The starting design is a 92-residue helical minibinder, modelled against a glycoside hydrolase from Streptomycetaceae.

Target sequence: MPVRITRALSALTLAAVGGTMLAPGAVPDAHAAPAAAGKALNVAASKRGAPYQWGAIGPHRFDCSGLTLYSYKRAGKKLPRTAQAQYNKTRRVGRSERRKGDLVFFHGRGGVYHVGIYAGKNKIWHSPKSGSWVKLDRIWTGSVSYGRVR

Starting design: SEAEEEFKKDLLEIFNSEDYLKNRKEMFKNKVLKRKFKKVMRAFLKLNPGKDEEAMEFFQKIIEKKIDDDIIIHSLKELFLEAKEEVEEEKQ

The predicted pose of the binder on its target:
Amino acid sequence: MPVRITRALSALTLAAVGGTMLAPGAVPDAHAAPAAAGKALNVAASKRGAPYQWGAIGPHRFDCSGLTLYSYKRAGKKLPRTAQAQYNKTRRVGRSERRKGDLVFFHGRGGVYHVGIYAGKNKIWHSPKSGSWVKLDRIWTGSVSYGRVR
Amino acid sequence: SEAEEEFKKDLLEIFNSEDYLKNRKEMFKNKVLKRKFKKVMRAFLKLNPGKDEEAMEFFQKIIEKKIDDDIIIHSLKELFLEAKEEVEEEKQ
């Protein structure tokens, strides 16, 4: 069945001053896009099994940053093409504050070499390497950082 | 093709340069070296419009044959993708 778990919500927003109830239906502030993050994660998961290909940005084949770029594009956010550029453009987020949909950047001695989308429970959706495919994997190293798409 | 031979020649000239030989292990930090590579890559892509897949395959074969360090290969592949994106944005 199609994965349609994110929709544009038209909700009445009631602004209140002080400690009173805020309006039902979230009004995203200028610094957060929780709906976009959830949608991007769902898009990445929907590509399970798509083959890896260097240079590919979907819809049927992906390299690592091609999958994140494609997933966020479908969620209305533009990411740059490469893993290193995506690292440079996203907001740093500490491990204890990471959320589903955050980007997970893998660091080596030559810089950022891989990227995936955080799926919770210390796991990522990613397109890992030639001969592999889009899949869910546990984060396998401590040499990672997290980036939030604005 | 003539564009491919010129590109290979230009790449090999950079690979044989003292700047590259001194800095290749940390080339992601070296703006001058990255600029040299990207200039050659952009020129190649502009001379081969509509043939990006062929250009990428040719580039990959050159660097995998010339370079035995996966980190350097990764850095060069990332630069090539950046060059490709920049060339495409100029056409829009």

Every structure and outcome here is computed, and none is measured in an experiment.

The binder rests mainly on its fifth helix. Its Met56, Gln60, Lys77, Phe80 and Leu81 gather around target Trp54, while its Phe28, Asp69 and Ile71 meet the target's Arg109–Gly111 loop. Binder His74 lies against target Tyr113, and binder Glu78 hydrogen-bonds to the backbone of target Ala83 and Gln84. All mutations are in the binder, and each candidate is built on and compared with the current lead, initially this design.

What does p.Ser75Phe do, replacing a fifth-helix serine that grazes target Gly110?

Prediction: It is expected to help, and the candidate becomes the current lead. Phe75 makes no lasting target contact, so the contacts do not explain the gain.

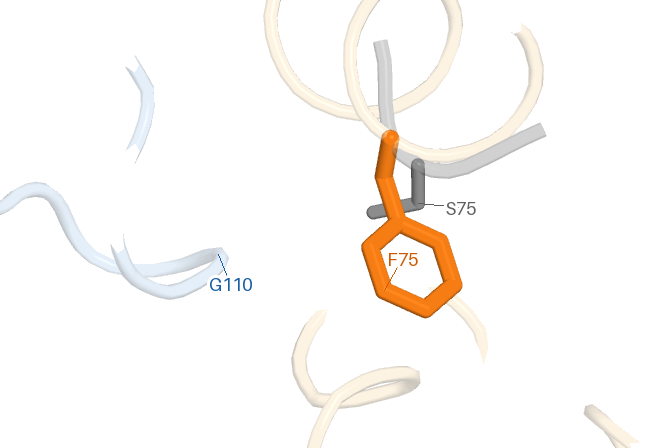
The p.Ser75Phe site with target Gly110, showing the old side chain in gray, the new in orange and the target in blue. These views use one predicted model apiece and draw its polar contacts as dashes; the text follows the consensus of the predictions, so the two can differ.

How do p.Ile71Leu, p.Glu78Leu and p.Phe80Tyr fare together? In the fifth helix, Ile71 lies against target Arg109, Glu78 meets target Thr82 and the Ala83 backbone, and Phe80 touches target Trp54.

Prediction: Predicted affinity falls sharply, and no reliable binding position emerges. Leucine cannot supply the glutamate's hydrogen bond, a possible cause, although any of these mutations could be responsible.

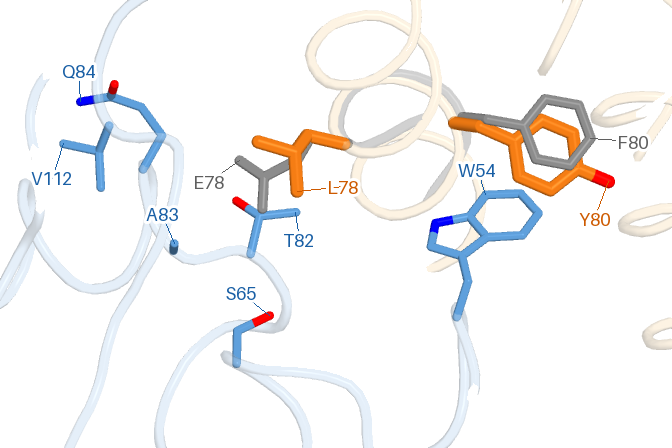
Mutations p.Glu78Leu and p.Phe80Tyr, with target Trp54, Thr82 and Ala83.

What about p.Ile71Leu with p.Leu81Glu and p.Glu85Asp? Along the same helix, Ile71 contacts target Arg109, Leu81 rests on target Trp54 and Arg81, and Glu85 just reaches that Arg81.

Prediction: This is expected to be a much weaker binder, and its placement is uncertain. A charge beside the tryptophan ring may be costly, but that change is not tested alone.

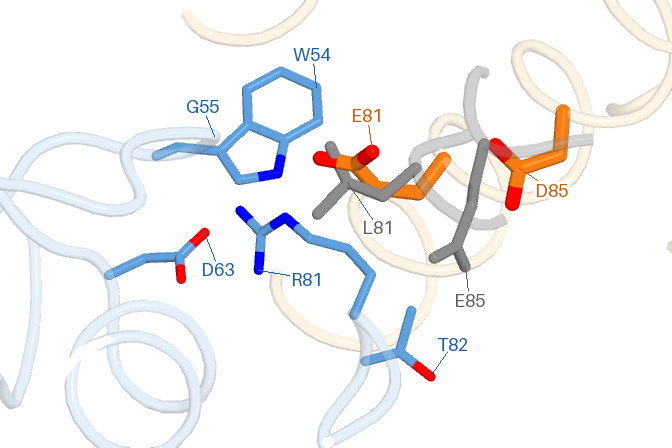
Mutations p.Leu81Glu and p.Glu85Asp, with target Trp54, Asp63 and Arg81.

What follows from p.Phe80Ser and p.Leu81Phe, where both old residues touch target Trp54 and the leucine also meets target Arg81?

Prediction: The predicted effect is strongly negative, again without a trustworthy pose. Serine offers little packing surface, and phenylalanine may fit poorly in the leucine's space.

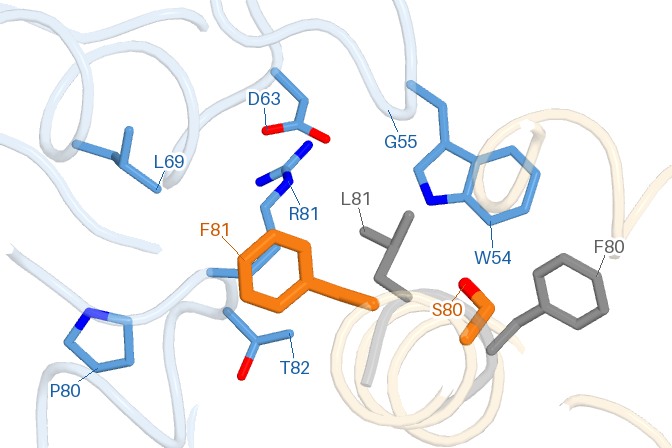
Mutations p.Leu81Phe and p.Phe80Ser laid onto the earlier design's pose, with target Trp54 and Arg81.

What happens with p.Lys25His, p.Asn30Trp and p.His74Asn? Loop residue Lys25 brushes target Arg109, third-helix Asn30 has no stable target contact, and fifth-helix His74 lies against target Tyr113 and hydrogen-bonds to its backbone.

Prediction: Predicted affinity rises greatly, making this the current lead. His25 still only brushes target Arg109, Trp30 settles against target Arg109 and Gly110, and Asn74 touches target Tyr113 without the hydrogen bond.

The binder also shifts. Its Lys34 now hydrogen-bonds to the target Gly110 backbone and its Glu64 to target Ser130, while its Asp70 forms a salt bridge with target Lys129. Binder Phe28, Ile71 and Glu78 lose packing contacts. Tryptophan's broad ring plausibly suits an arginine and an exposed glycine, but no single mutation can take the credit.

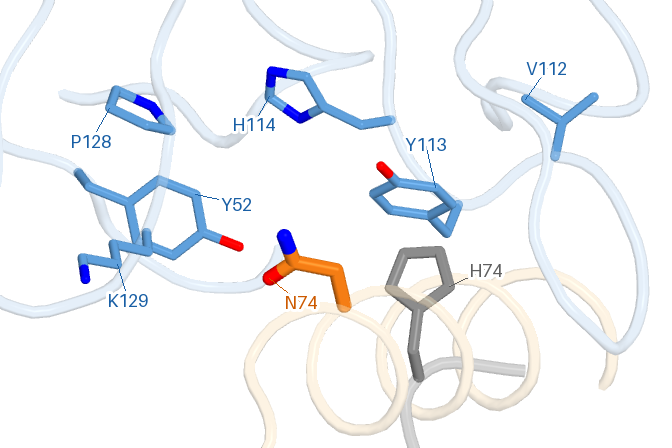
Mutation p.His74Asn, with target Val112, Tyr113 and Lys129.

How do fourth-helix p.Met56Leu and fifth-helix p.Lys77Met perform, given that both old side chains lie against target Trp54?

Prediction: The pair is expected to hurt badly. Both replacements still touch target Trp54, and Met77 adds a backbone hydrogen bond to it, so the contacts leave the loss unexplained.

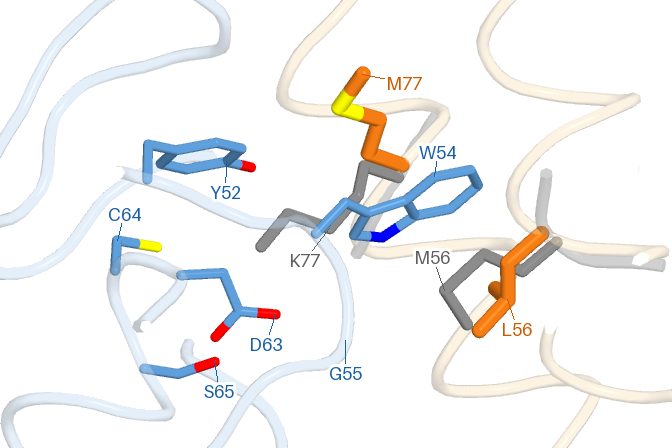
Mutations p.Lys77Met and p.Met56Leu, with target Tyr52 and Trp54.

What comes of p.Gln60Met, p.Phe75Leu and p.Leu81Asn? Fourth-helix Gln60 touches target Trp54 and hydrogen-bonds to target Ser130. Phe75 now covers target Gly110 and Gly111, and Leu81 skims target Asp63, Arg81 and Thr82.

Prediction: The candidate is far inferior by the score. Met60 keeps only the packing, Leu75 loses target Gly111, and binder Glu64 releases target Ser130. Asn81 hydrogen-bonds to target Trp54 and Asp63, but these and other new contacts apparently fail to compensate.

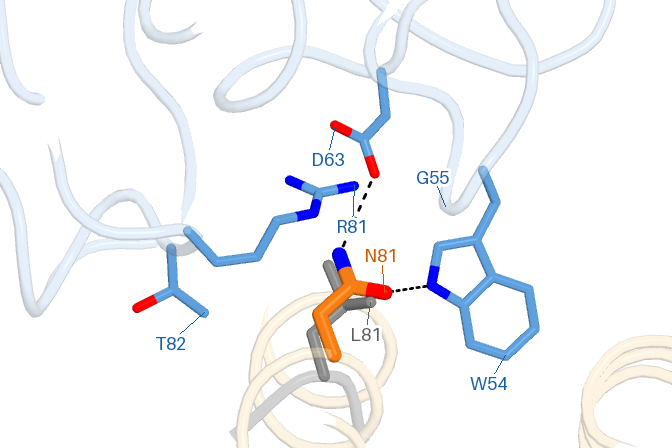
Mutation p.Leu81Asn, with target Trp54, Asp63 and Arg81.

And p.Leu81Tyr alone, at that light contact with target Asp63, Arg81 and Thr82?

Prediction: A much weaker binder is expected, with no dependable pose. The site may lack room for an aromatic ring, which would also fit the earlier phenylalanine candidate.

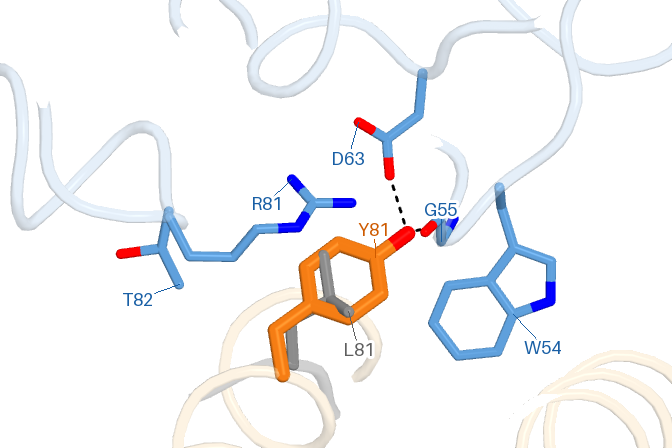
Mutation p.Leu81Tyr, with target Trp54, Asp63, Arg81 and Thr82.

What does the charge reversal p.Glu82Lys do, where the fifth-helix glutamate just reaches target Thr82?

Prediction: Predicted affinity falls steeply. Lys82 finds no steady partner, and binder Trp30 and Lys34 lose their hold on the target's Arg109–Gly110 stretch, although binder Phe28 and Glu78 gain contacts. Repulsion from target Arg81 might be disturbing the fit.

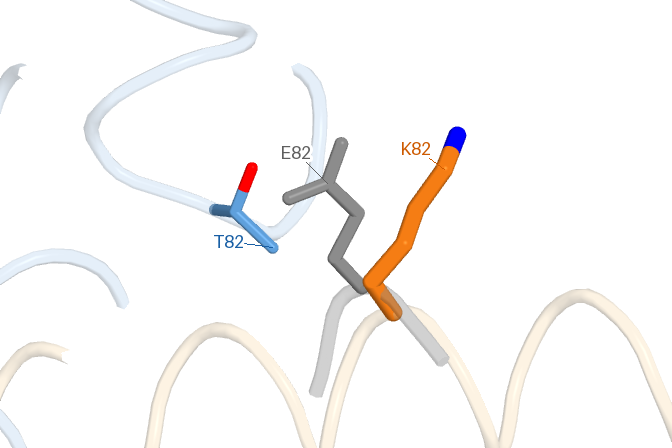
Mutation p.Glu82Lys, with target Thr82.

What about p.Asp70Glu, which lengthens the fifth-helix side chain that forms a salt bridge with target Lys129?

Prediction: Predicted affinity is essentially unchanged, and the current lead stays. Glu70 keeps the bridge and adds packing against the lysine, suggesting that either acidic residue serves.

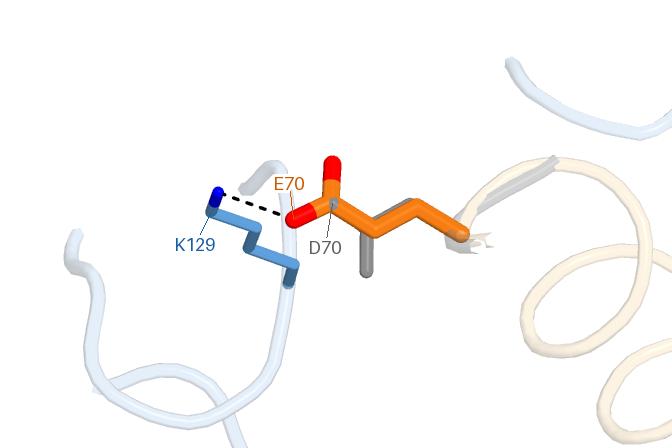
Mutation p.Asp70Glu, with target Lys129.

How do p.His25Lys and p.Met56Ser fare, when His25 grazes target Arg109 and Met56 rests on target Trp54?

Prediction: Together they are expected to hurt greatly. Lys25 has no stable contact, Ser56 hardly reaches target Trp54, and binder Trp30 leaves target Arg109 and Gly110. Serine is probably too short to cover the target's ring, though the reversion at position 25 may contribute.

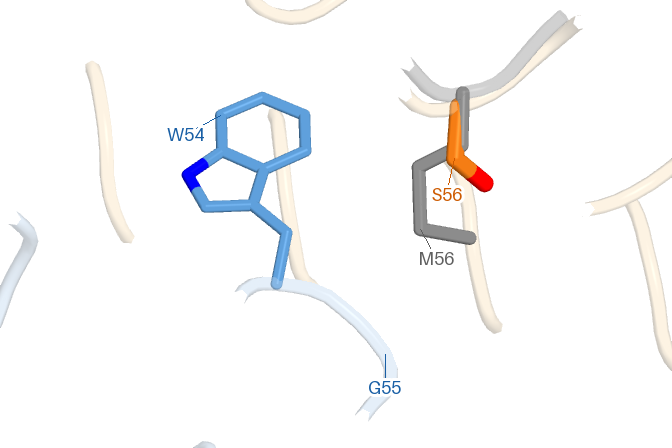
Mutation p.Met56Ser, with target Trp54 and Gly55.

What if p.Glu82Asn puts a neutral amide in place of the glutamate skimming target Thr82?

Prediction: The predicted effect is negative. Asn82 keeps a similarly faint contact, and binder Glu78 gains packing against target Thr82. Since removing the charge costs less than reversing it, this position seems to prefer a negative charge.

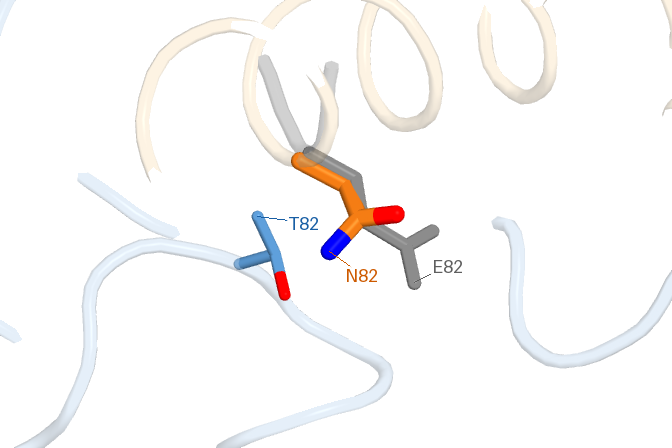
Mutation p.Glu82Asn, with target Thr82.

What results from p.Asp68Lys and p.Glu78Gln? Loop residue Asp68 has no lasting target contact. Glu78 hydrogen-bonds to target Ser65 and the Ala83 backbone, and sits near target Asp63.

Prediction: This is expected to be a stronger binder and becomes the current lead. Gln78 retains both hydrogen bonds and nestles against target Ala83, while Lys68 has no steady partner. Binder Lys77 gains a backbone hydrogen bond to target Trp54, and binder Glu82 closes on target Thr82. Relief of repulsion from target Asp63 is a likely reason, though neither mutation is tested separately.

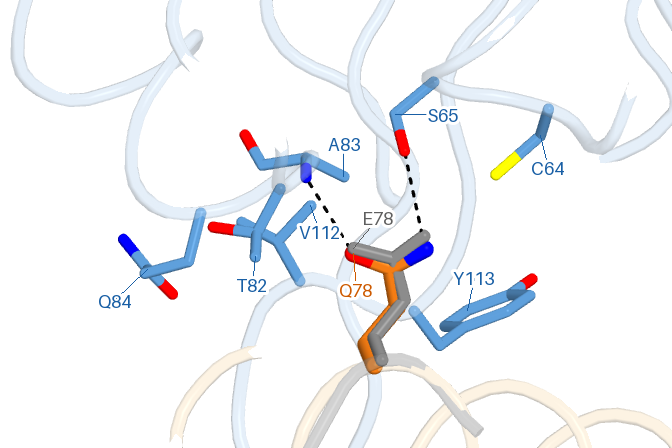
Mutation p.Glu78Gln, with target Ser65, Thr82 and Ala83.

How about p.Lys29Leu with p.Gln60Glu? Third-helix Lys29 makes no consistent target contact, and Gln60 leans on target Trp54.

Prediction: The candidate is inferior by the score. Leu29 stays unengaged, while Glu60 keeps the tryptophan contact and hydrogen-bonds to target Ser130. Partly burying a charge may cost more than that bond returns.

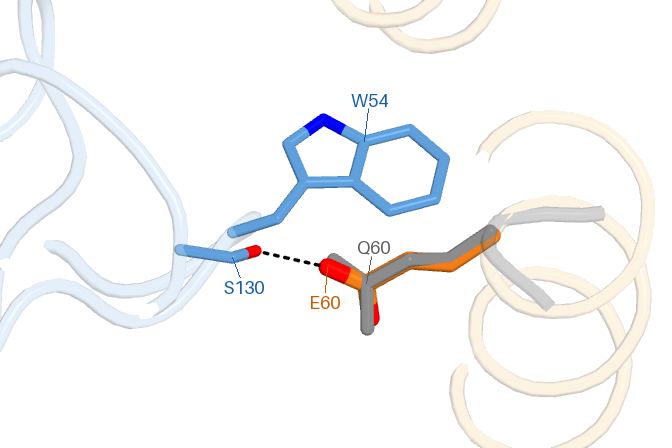
Mutation p.Gln60Glu, with target Trp54 and Ser130.

What do p.Phe15Leu, p.Arg24Lys and p.Gln60Glu do together? First-helix Phe15 has no regular target contact, loop residue Arg24 brushes target Arg109, and Gln60 touches target Trp54.

Prediction: Predicted affinity falls. Leu15 and Lys24 match their predecessors' contacts, and Glu60 again bonds to target Ser130. However, binder Lys77 and Gln78 lose their hydrogen bonds to target Trp54 and Ser65, respectively. Glu60 is the suspect shared with the previous candidate, though it is never isolated.

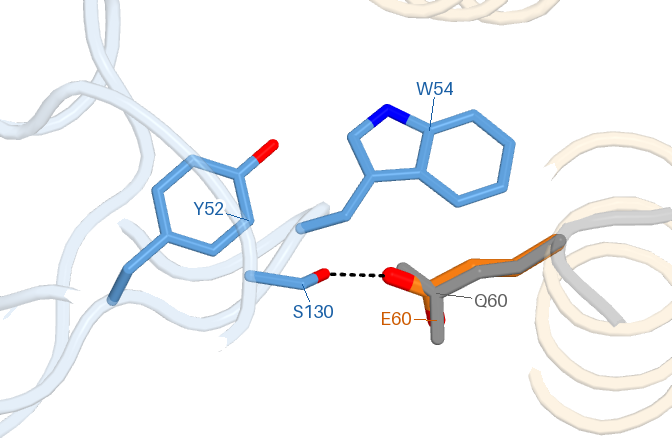
Mutation p.Gln60Glu, with target Tyr52, Trp54 and Ser130.

The best design overall carries p.Lys25His, p.Asn30Trp, p.Asp68Lys, p.His74Asn, p.Ser75Phe and p.Glu78Gln. It is expected to be a much stronger binder than the starting design, and its interface is confidently predicted.

Final design: SEAEEEFKKDLLEIFNSEDYLKNRHEMFKWKVLKRKFKKVMRAFLKLNPGKDEEAMEFFQKIIEKKIKDDIIINFLKQLFLEAKEEVEEEKQ

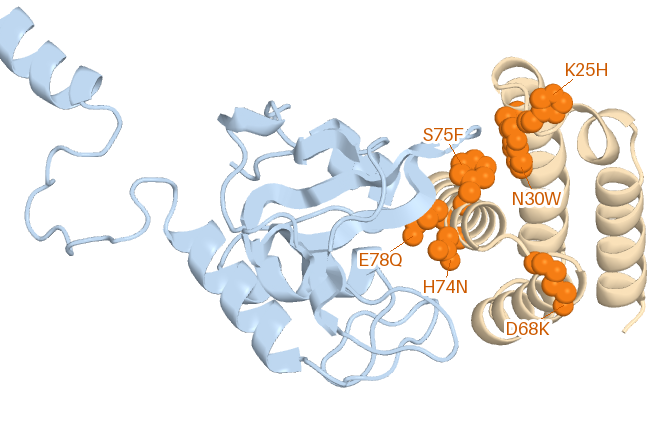
The whole final complex, with the target in pale blue, the binder in pale orange and side chains that differ from the start as orange spheres.

What does this target want from a binder?

The predictions favor enclosing target Trp54 with hydrophobic or long side chains, here binder Met56, Phe59, Gln60, Lys77, Phe80 and Leu81. They favor aromatic rings, binder Trp30 and Phe75, against the target's Arg109–Gly111 loop, with binder Lys34 bonding to its backbone. Binder Ile71 and Asn74 cover target Tyr113.

Among the binder's polar positions, they favor a neutral hydrogen-bonding side chain at 78 for target Ser65 and Ala83, either acid at 70 for target Lys129, and glutamate at 82. Binder Glu64 supplies a hydrogen bond to target Ser130.

The clearest things to avoid are tyrosine at 81 and loss or reversal of the charge at 82. Combined mutations also argue, less directly, against other replacements of Leu81, glutamate at 60, leucine at 78, and changes to Met56, Lys77 or Phe80.